User: The target is the anti-sigma F factor antagonist from Eubacteriales.

Target sequence: MDISFDVIGKNMIITMEKELDHHNAEIVRNAADKYIYTNKITNIIFDFKKTIFMDSSGIGVILGRYKMVSTLGGKISVVNVRPEVERILLLSGLYKLIKKYESLEEALENENV

Starting nanobody, with sequential numbering: QVQLQESGGGLVQAGGSLRLSCAASGTTLRGSLVGWYRQAPGKEREFVATIFGGDITLYADSVKGRFTISRDNAKNTVYLQMNSLKPEDTAVYYCAVLPRNSSSLVGGNEYWGQGTQVTVSS

Predicted starting complex, target first:
Amino acid sequence: MDISFDVIGKNMIITMEKELDHHNAEIVRNAADKYIYTNKITNIIFDFKKTIFMDSSGIGVILGRYKMVSTLGGKISVVNVRPEVERILLLSGLYKLIKKYESLEEALENENV
Amino acid sequence: QVQLQESGGGLVQAGGSLRLSCAASGTTLRGSLVGWYRQAPGKEREFVATIFGGDITLYADSVKGRFTISRDNAKNTVYLQMNSLKPEDTAVYYCAVLPRNSSSLVGGNEYWGQGTQVTVSS
Repeated sequence: MDISFDVIGKNMIITMEKELDHHNAEIVRNAADKYIYTNKITNIIFDFKKTIFMDSSGIGVILGRYKMVSTLGGKISVVNVRPEVERILLLSGLYKLIKKYESLEEALENENV
Repeated sequence: QVQLQESGGGLVQAGGSLRLSCAASGTTLRGSLVGWYRQAPGKEREFVATIFGGDITLYADSVKGRFTISRDNAKNTVYLQMNSLKPEDTAVYYCAVLPRNSSSLVGGNEYWGQGTQVTVSS
């Protein structure tokens, strides 16, 4: 079980694990803030290909990162969203603020010209 | 046994106001995601507003600036203040809660109230 972080251009890709809960949310928050501060990241892409569960702590992490990158002119995207996570994202209202793409490749094409 | 009870609905003229309440028992709304959703006859249920975290709020575009979601942790109750009501706001309004800490064995465990009718006459 490992959350991974990759940088491609001005995008940080966070590959989430099976669950995004209050423990994993804290890890993501701390790491993302560090990478943004040190690497001039503009955009964050959450890759949910492994993720089958998310709680309100996870929603808070996504929204917090949205607020942060928005002040830098950046965007939040999500990819590979399974139905279980889709339901929670829809329930939260987050799609008003973030973009969904079907794959990481699609997200990178639209965010890295 | 989580229970949500909506109240405060009714008949009101266009331009009027209503305040909906969602009182919870069997769970704590502090720290949870709580939302209001509505369903008009023959239409899909739609998102209205949510409150979560440290009182972070989100609104549907159709209600932004007219509706305000708030939470009273001492009363374990979430409110939806609805101002400048329009006939298009006519629907059954539901509250739902996603508790702070849900087991992965059961997936996301949101709970729904039974709804309260809001009717806005022209």

Reply: All structures and binding effects here are computed predictions, not measurements.

User: What happens when the nanobody takes Leu33 to Phe, Phe52 to Met and Ser102 to Tyr?

Reply: Predicted binding is weaker, so the start remains the baseline. Phe33 trades the target's Ile59 for Ile88 and Leu91, while Met52 loses Leu63. The pose shifts, breaking the nanobody's Gly31 hydrogen bond and Asp61 salt bridge.

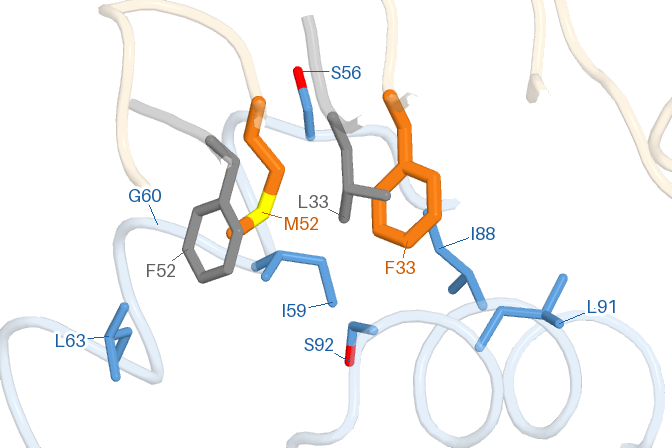
Leu33 to Phe and Phe52 to Met near target Ile59 and Leu63, with old side chains gray, new ones orange and target residues blue. Here and below, any dashes link polar atoms that lie close in one sampled model; the description keeps to bonds found in a majority of the models.

User: How about Ile56 to Met and Leu58 to Ile, in CDR2?

Reply: This mutant scores above the start and becomes the baseline. Met56 keeps the target's Leu63 and adds Gly60, while Ile58 keeps Leu94 and adds Leu63 and Gly93. Flexible methionine and branched isoleucine probably cover this nonpolar helical surface more fully.

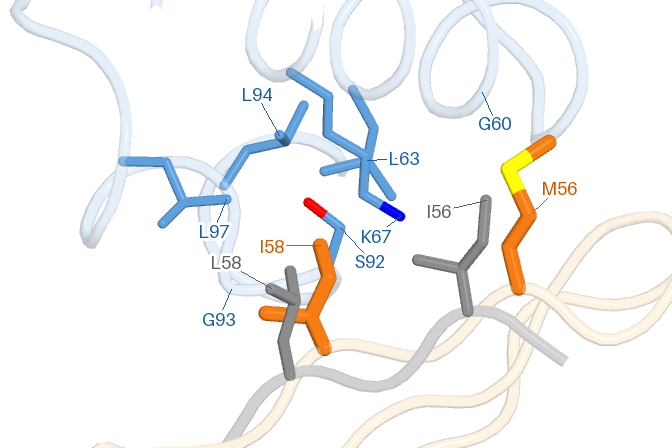
Ile56 to Met and Leu58 to Ile beside target Gly60, Leu63 and Leu94.

User: And Gly31 to Tyr, Thr50 to Asn and Asn109 to Trp?

Reply: It scores far below the baseline. No reliable binding arrangement emerges, so the cause is uncertain. Thr50 had hydrogen-bonded to the backbone of the target's Ser92, a fit that asparagine may not reproduce.

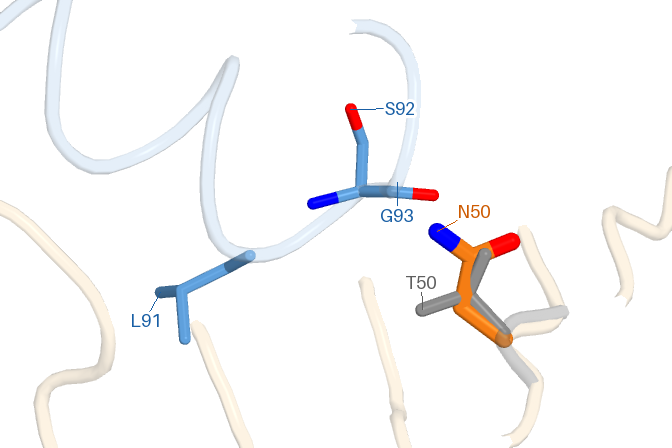
Thr50 to Asn near target Ser92, with the mutant overlaid on the baseline pose.

User: What do Leu33 to Trp and Phe52 to Leu do?

Reply: They are predicted to be very harmful. Leu52 retains the target's Ile59 and Leu63. Trp33 swaps Ile88 for Ile59 and Leu91, and its backbone bonds to Ser56. The bulky ring may unsettle the fit, since the nanobody's Phe47 and Met56 lose target Ser92 and Gly60, respectively.

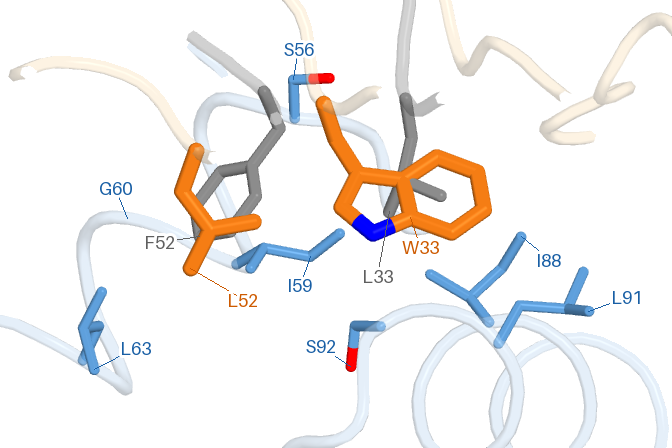
Leu33 to Trp and Phe52 to Leu among target Ile59, Leu63 and Leu91.

User: What about Thr50 to Ile with Asn109 to His?

Reply: Predicted binding is much weaker. Ile50 still rests against the target's Ser92, but has no hydroxyl to bond with its backbone. Position 109 makes no lasting contact either way, so that lost bond is the likelier cause.

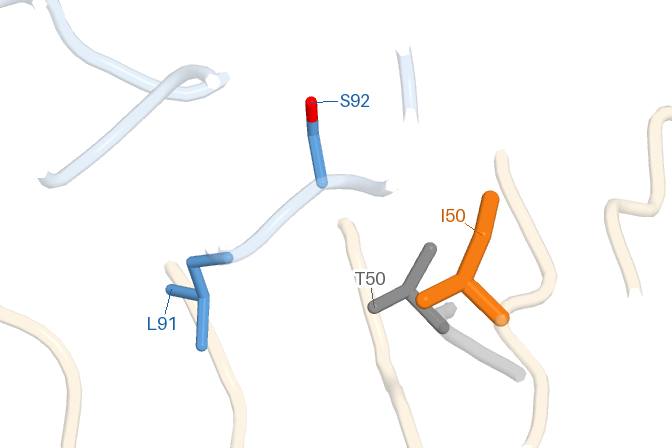
Thr50 to Ile beside target Leu91 and Ser92.

User: How do Ile58 to Asn and Ser103 to Gly fare?

Reply: The predicted effect is strongly negative. Asn58 gains a hydrogen bond to the backbone of the target's Gly93 but abandons Leu63 and Leu94, probably a poor exchange on a hydrophobic patch. Position 103 stays out of the interface.

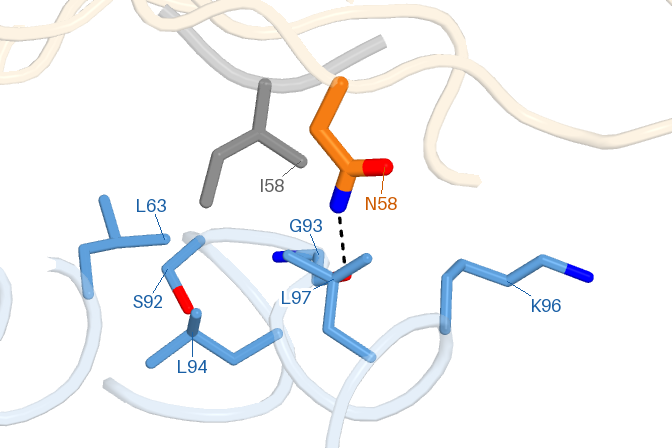
Ile58 to Asn near target Leu63, Gly93 and Leu94.

User: Take Leu33 to Thr, Ser102 to Gly and Glu110 to Gln.

Reply: This is expected to be a much weaker binder, and its placement is unresolved. Glutamine lacks the charge behind Glu110's salt bridge to the target's Arg87, and threonine offers Ile88 less nonpolar surface than Leu33 did. Either could matter.

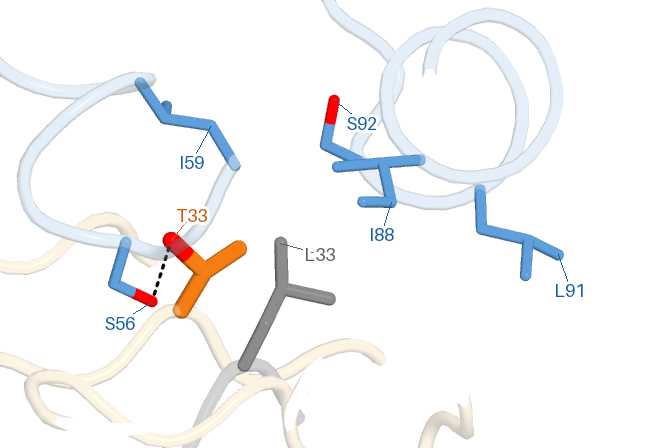
Leu33 to Thr near target Ile88 and Ser92.

User: What if Leu33 to Phe comes with Leu98 to Arg?

Reply: The pair scores below the baseline. Phe33 moves from the target's Ile88 to Leu91, and the nanobody's Phe47 loses target Lys96. Arg98 still meets Ile88, but brings a positive charge to a nonpolar spot, which may be costly.

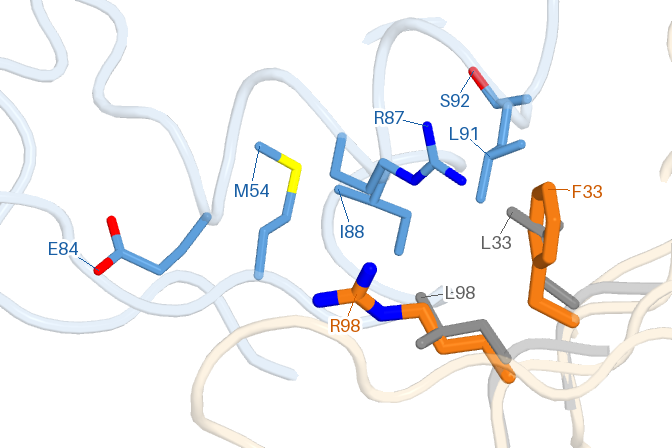
Leu33 to Phe and Leu98 to Arg around target Ile88 and Leu91.

User: And Phe52 to Val with Leu105 to Ser?

Reply: Predicted binding is stronger, and both mutations join the baseline. Val52 keeps the target's Ile59 and exchanges Leu63 for Ser56. The smaller side chain may let its neighbors settle, as the nanobody's Leu33, Met56 and Ile58 reach target Ile59, Lys67 and Lys96, respectively. Position 105 has no stable contact before or after, though it could contribute indirectly.

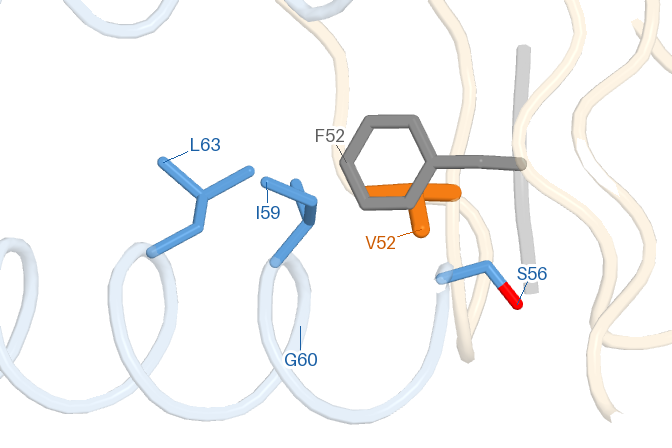
Phe52 to Val near target Ser56, Ile59 and Leu63.

User: What comes of Ser103 to Gly and Glu110 to Asp?

Reply: They are predicted to be harmless, scoring about level with the baseline, which stays. Asp110 preserves the salt bridge to the target's Arg87 and the contact with Leu91, suggesting that a shorter acid suffices. Ser103 had only grazed target Phe53.

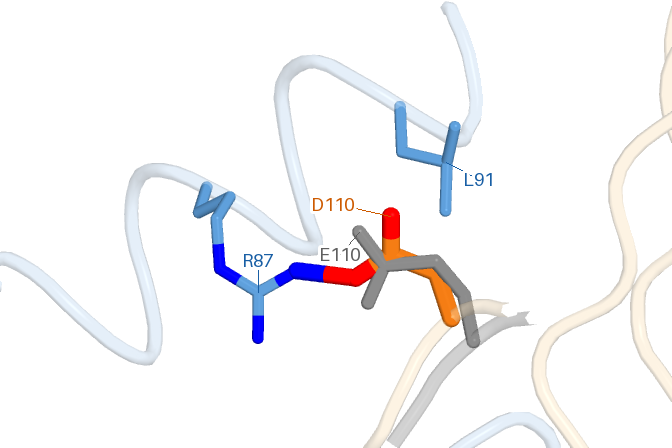
Glu110 to Asp beside target Arg87 and Leu91.

User: How about Thr50 to Asp, Asn101 to Thr and Ser102 to Lys?

Reply: The mutant scores far below the baseline. Asp50 loses the hydrogen bond to the target's Ser92 backbone, plausibly because a carboxylate cannot donate one as threonine does. Thr101 also gives up Asn101's contact with target His22, and Lys102 finds no partner.

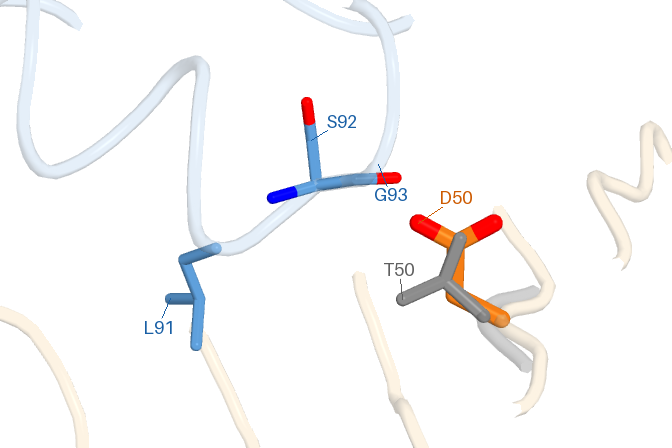
Thr50 to Asp near target Ser92 and Gly93.

User: What about Arg100 to Phe, Asn101 to Gly and Ser102 to Lys, in CDR3?

Reply: This is expected to be a stronger binder and becomes the baseline. Arg100's backbone bond to the target's Ser56 goes, but Phe100 lies against His22, while Gly101 and Lys102 only skim the surface. The nanobody's Ser103 now meets target Phe53 and hydrogen-bonds to the Met54 backbone. An aromatic contact and a flexible glycine may reseat the loop, though their shares cannot be separated.

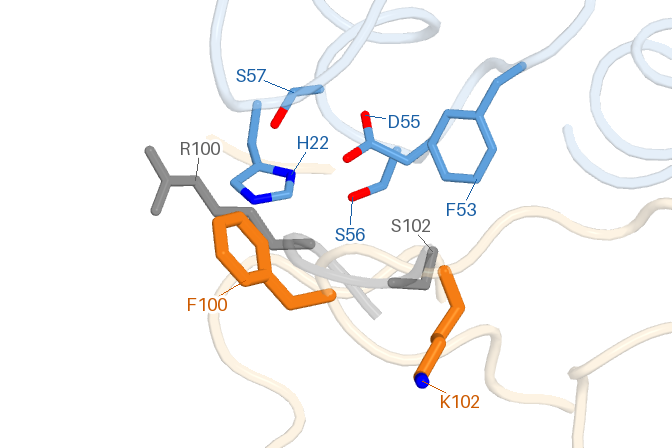
Arg100 to Phe and Ser102 to Lys near target His22, Phe53 and Asp55.

User: And Ser32 to Ala, Ser103 to Gly and Ser104 to Arg?

Reply: The predicted effect is negative. Gly103 loses the bond to the target's Met54, so a mutation tolerated earlier now removes something. Ser104 had hydrogen-bonded to target Arg87 and touched Ile88, whereas Arg104 leaves both, perhaps repelled by the like charge. Ala32 stays peripheral.

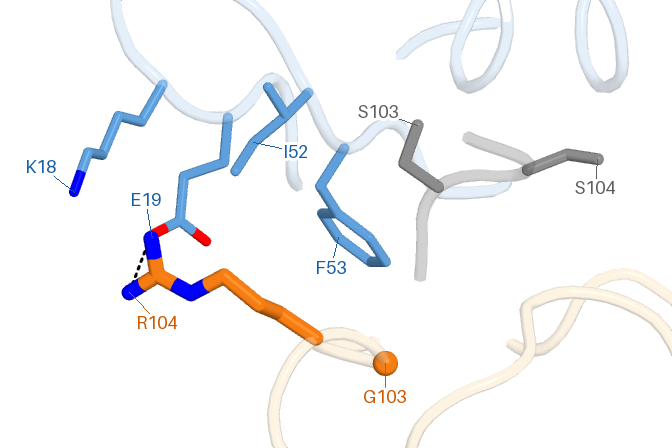
Ser103 to Gly and Ser104 to Arg near target Ile52 and Phe53, with the baseline overlaid on the mutant pose.

User: What do Leu33 to His and Ser104 to Trp give?

Reply: Much weaker predicted binding, without a trustworthy model of the complex. Histidine may be too polar for Leu33's place against the target's Leu91, and tryptophan too large for Ser104's place by Arg87.

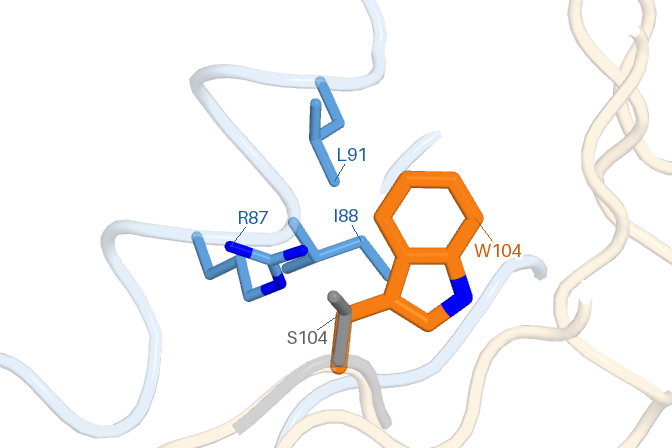
Ser104 to Trp beside target Arg87 and Ile88.

User: Consider Ile58 to Lys and Phe100 to Gln.

Reply: These are predicted to be very harmful, and the nanobody cannot be placed with certainty. Ile58 had nestled among the target's Leu63, Leu94 and Leu97, a poor setting for a charge. Gln100 also removes the ring that met target His22.

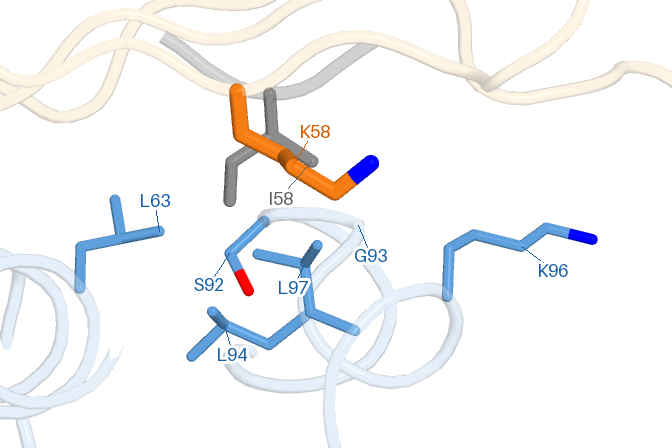
Ile58 to Lys among target Leu63, Leu94 and Leu97.

User: What about Thr57 to Ile and Tyr59 to Asp?

Reply: The mutant scores below the baseline. Both original residues only brushed the target. Ile57 has no lasting contact, while Asp59 gains a salt bridge and a backbone hydrogen bond with target Lys96. The contacts do not explain the decline.

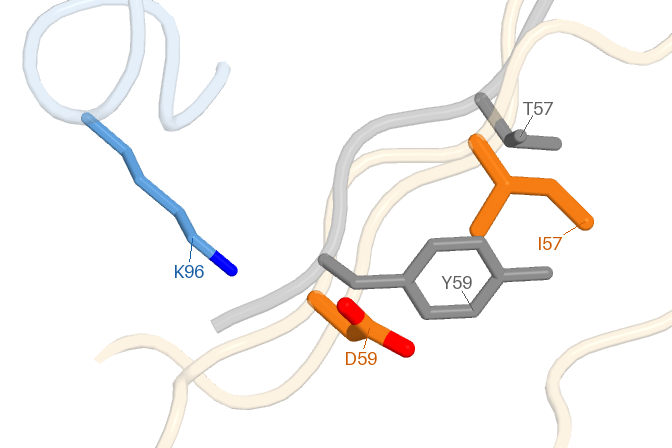
Thr57 to Ile and Tyr59 to Asp near target Lys96.

User: And Gly31 to Tyr, Met56 to Trp and Ile58 to Tyr?

Reply: Predicted binding is far weaker. Tyr31 keeps its backbone bond to the target's Ser56, but Trp56 loses Gly60 and Tyr58 loses Leu63 and Leu94. The rings may be too bulky here, and the hydrogen bonds from the nanobody's Ser103 and Ser104 disappear too.

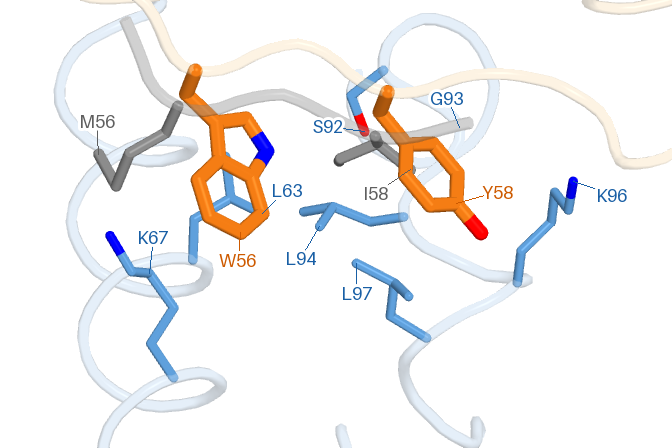
Met56 to Trp and Ile58 to Tyr around target Leu63 and Leu94.

User: How do Met56 to Glu, Ser104 to Arg and Ser105 to Arg turn out?

Reply: The predicted effect is strongly negative. Glu56 forms a salt bridge with the target's Lys67 but loses Gly60. Neither arginine engages the target, and the contacts of the nanobody's Ser103 and Ser104 vanish. New charge pairs apparently cannot make up for these losses.

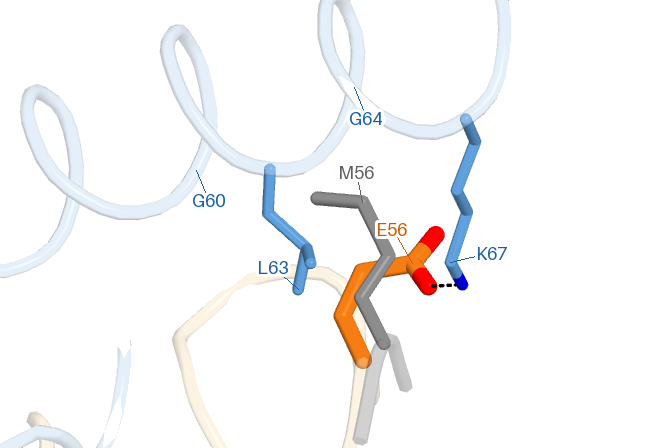
Met56 to Glu near target Gly60, Leu63 and Lys67.

User: What happens with Ile58 to Tyr and Ser104 to Pro?

Reply: This scores far below the baseline. Tyr58 bonds to the target's Ser92 backbone but leaves Leu94 and Leu97, and the nanobody's Thr50 no longer rests against Ser92. Pro104, lacking a hydroxyl, loses target Arg87 as well as Ile88.

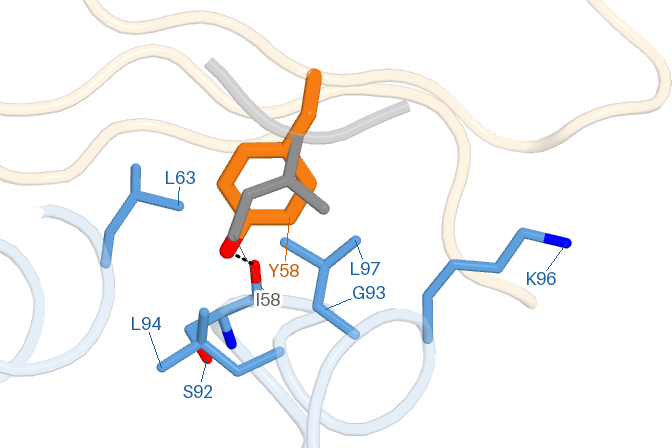
Ile58 to Tyr near target Ser92, Leu94 and Leu97.

User: Which design is best overall?

Reply: The one carrying Phe52 to Val, Ile56 to Met, Leu58 to Ile, Arg100 to Phe, Asn101 to Gly, Ser102 to Lys and Leu105 to Ser. It scores far above the start, with a confidently predicted interface.

Final sequence: QVQLQESGGGLVQAGGSLRLSCAASGTTLRGSLVGWYRQAPGKEREFVATIVGGDMTIYADSVKGRFTISRDNAKNTVYLQMNSLKPEDTAVYYCAVLPFGKSSSVGGNEYWGQGTQVTVSS

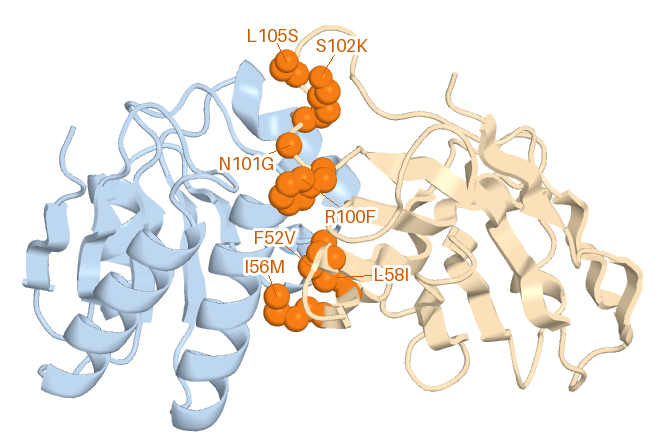
The final complex, with the target pale blue, the nanobody pale orange and side chains differing from the start as orange spheres.

User: So what does this target want from a binder?

Reply: The predictions favor moderately sized nonpolar side chains against its helices: the nanobody's Met56 and Ile58 on the target's Leu63 patch, Leu33 by Leu91, and Leu98 on Ile88, with a small Val52 alongside. Framework Tyr37, Phe47 and Trp112 cover the target's stretch from Leu91 to Lys96.

They also favor specific polar partners: Gly31's backbone for target Ser56, Thr50 for the Ser92 backbone, Ser103 for the Met54 backbone, and Ser104 plus an acid at 110 for Arg87. An aromatic Phe100 appears to suit target His22.

The mutations came in groups, so individual roles are inferred. Still, the predictions argue against replacing Thr50 or Ser104, putting rings at 33, placing bulky or polar residues at 56 and 58, and trading close nonpolar contact for an extra hydrogen bond or salt bridge.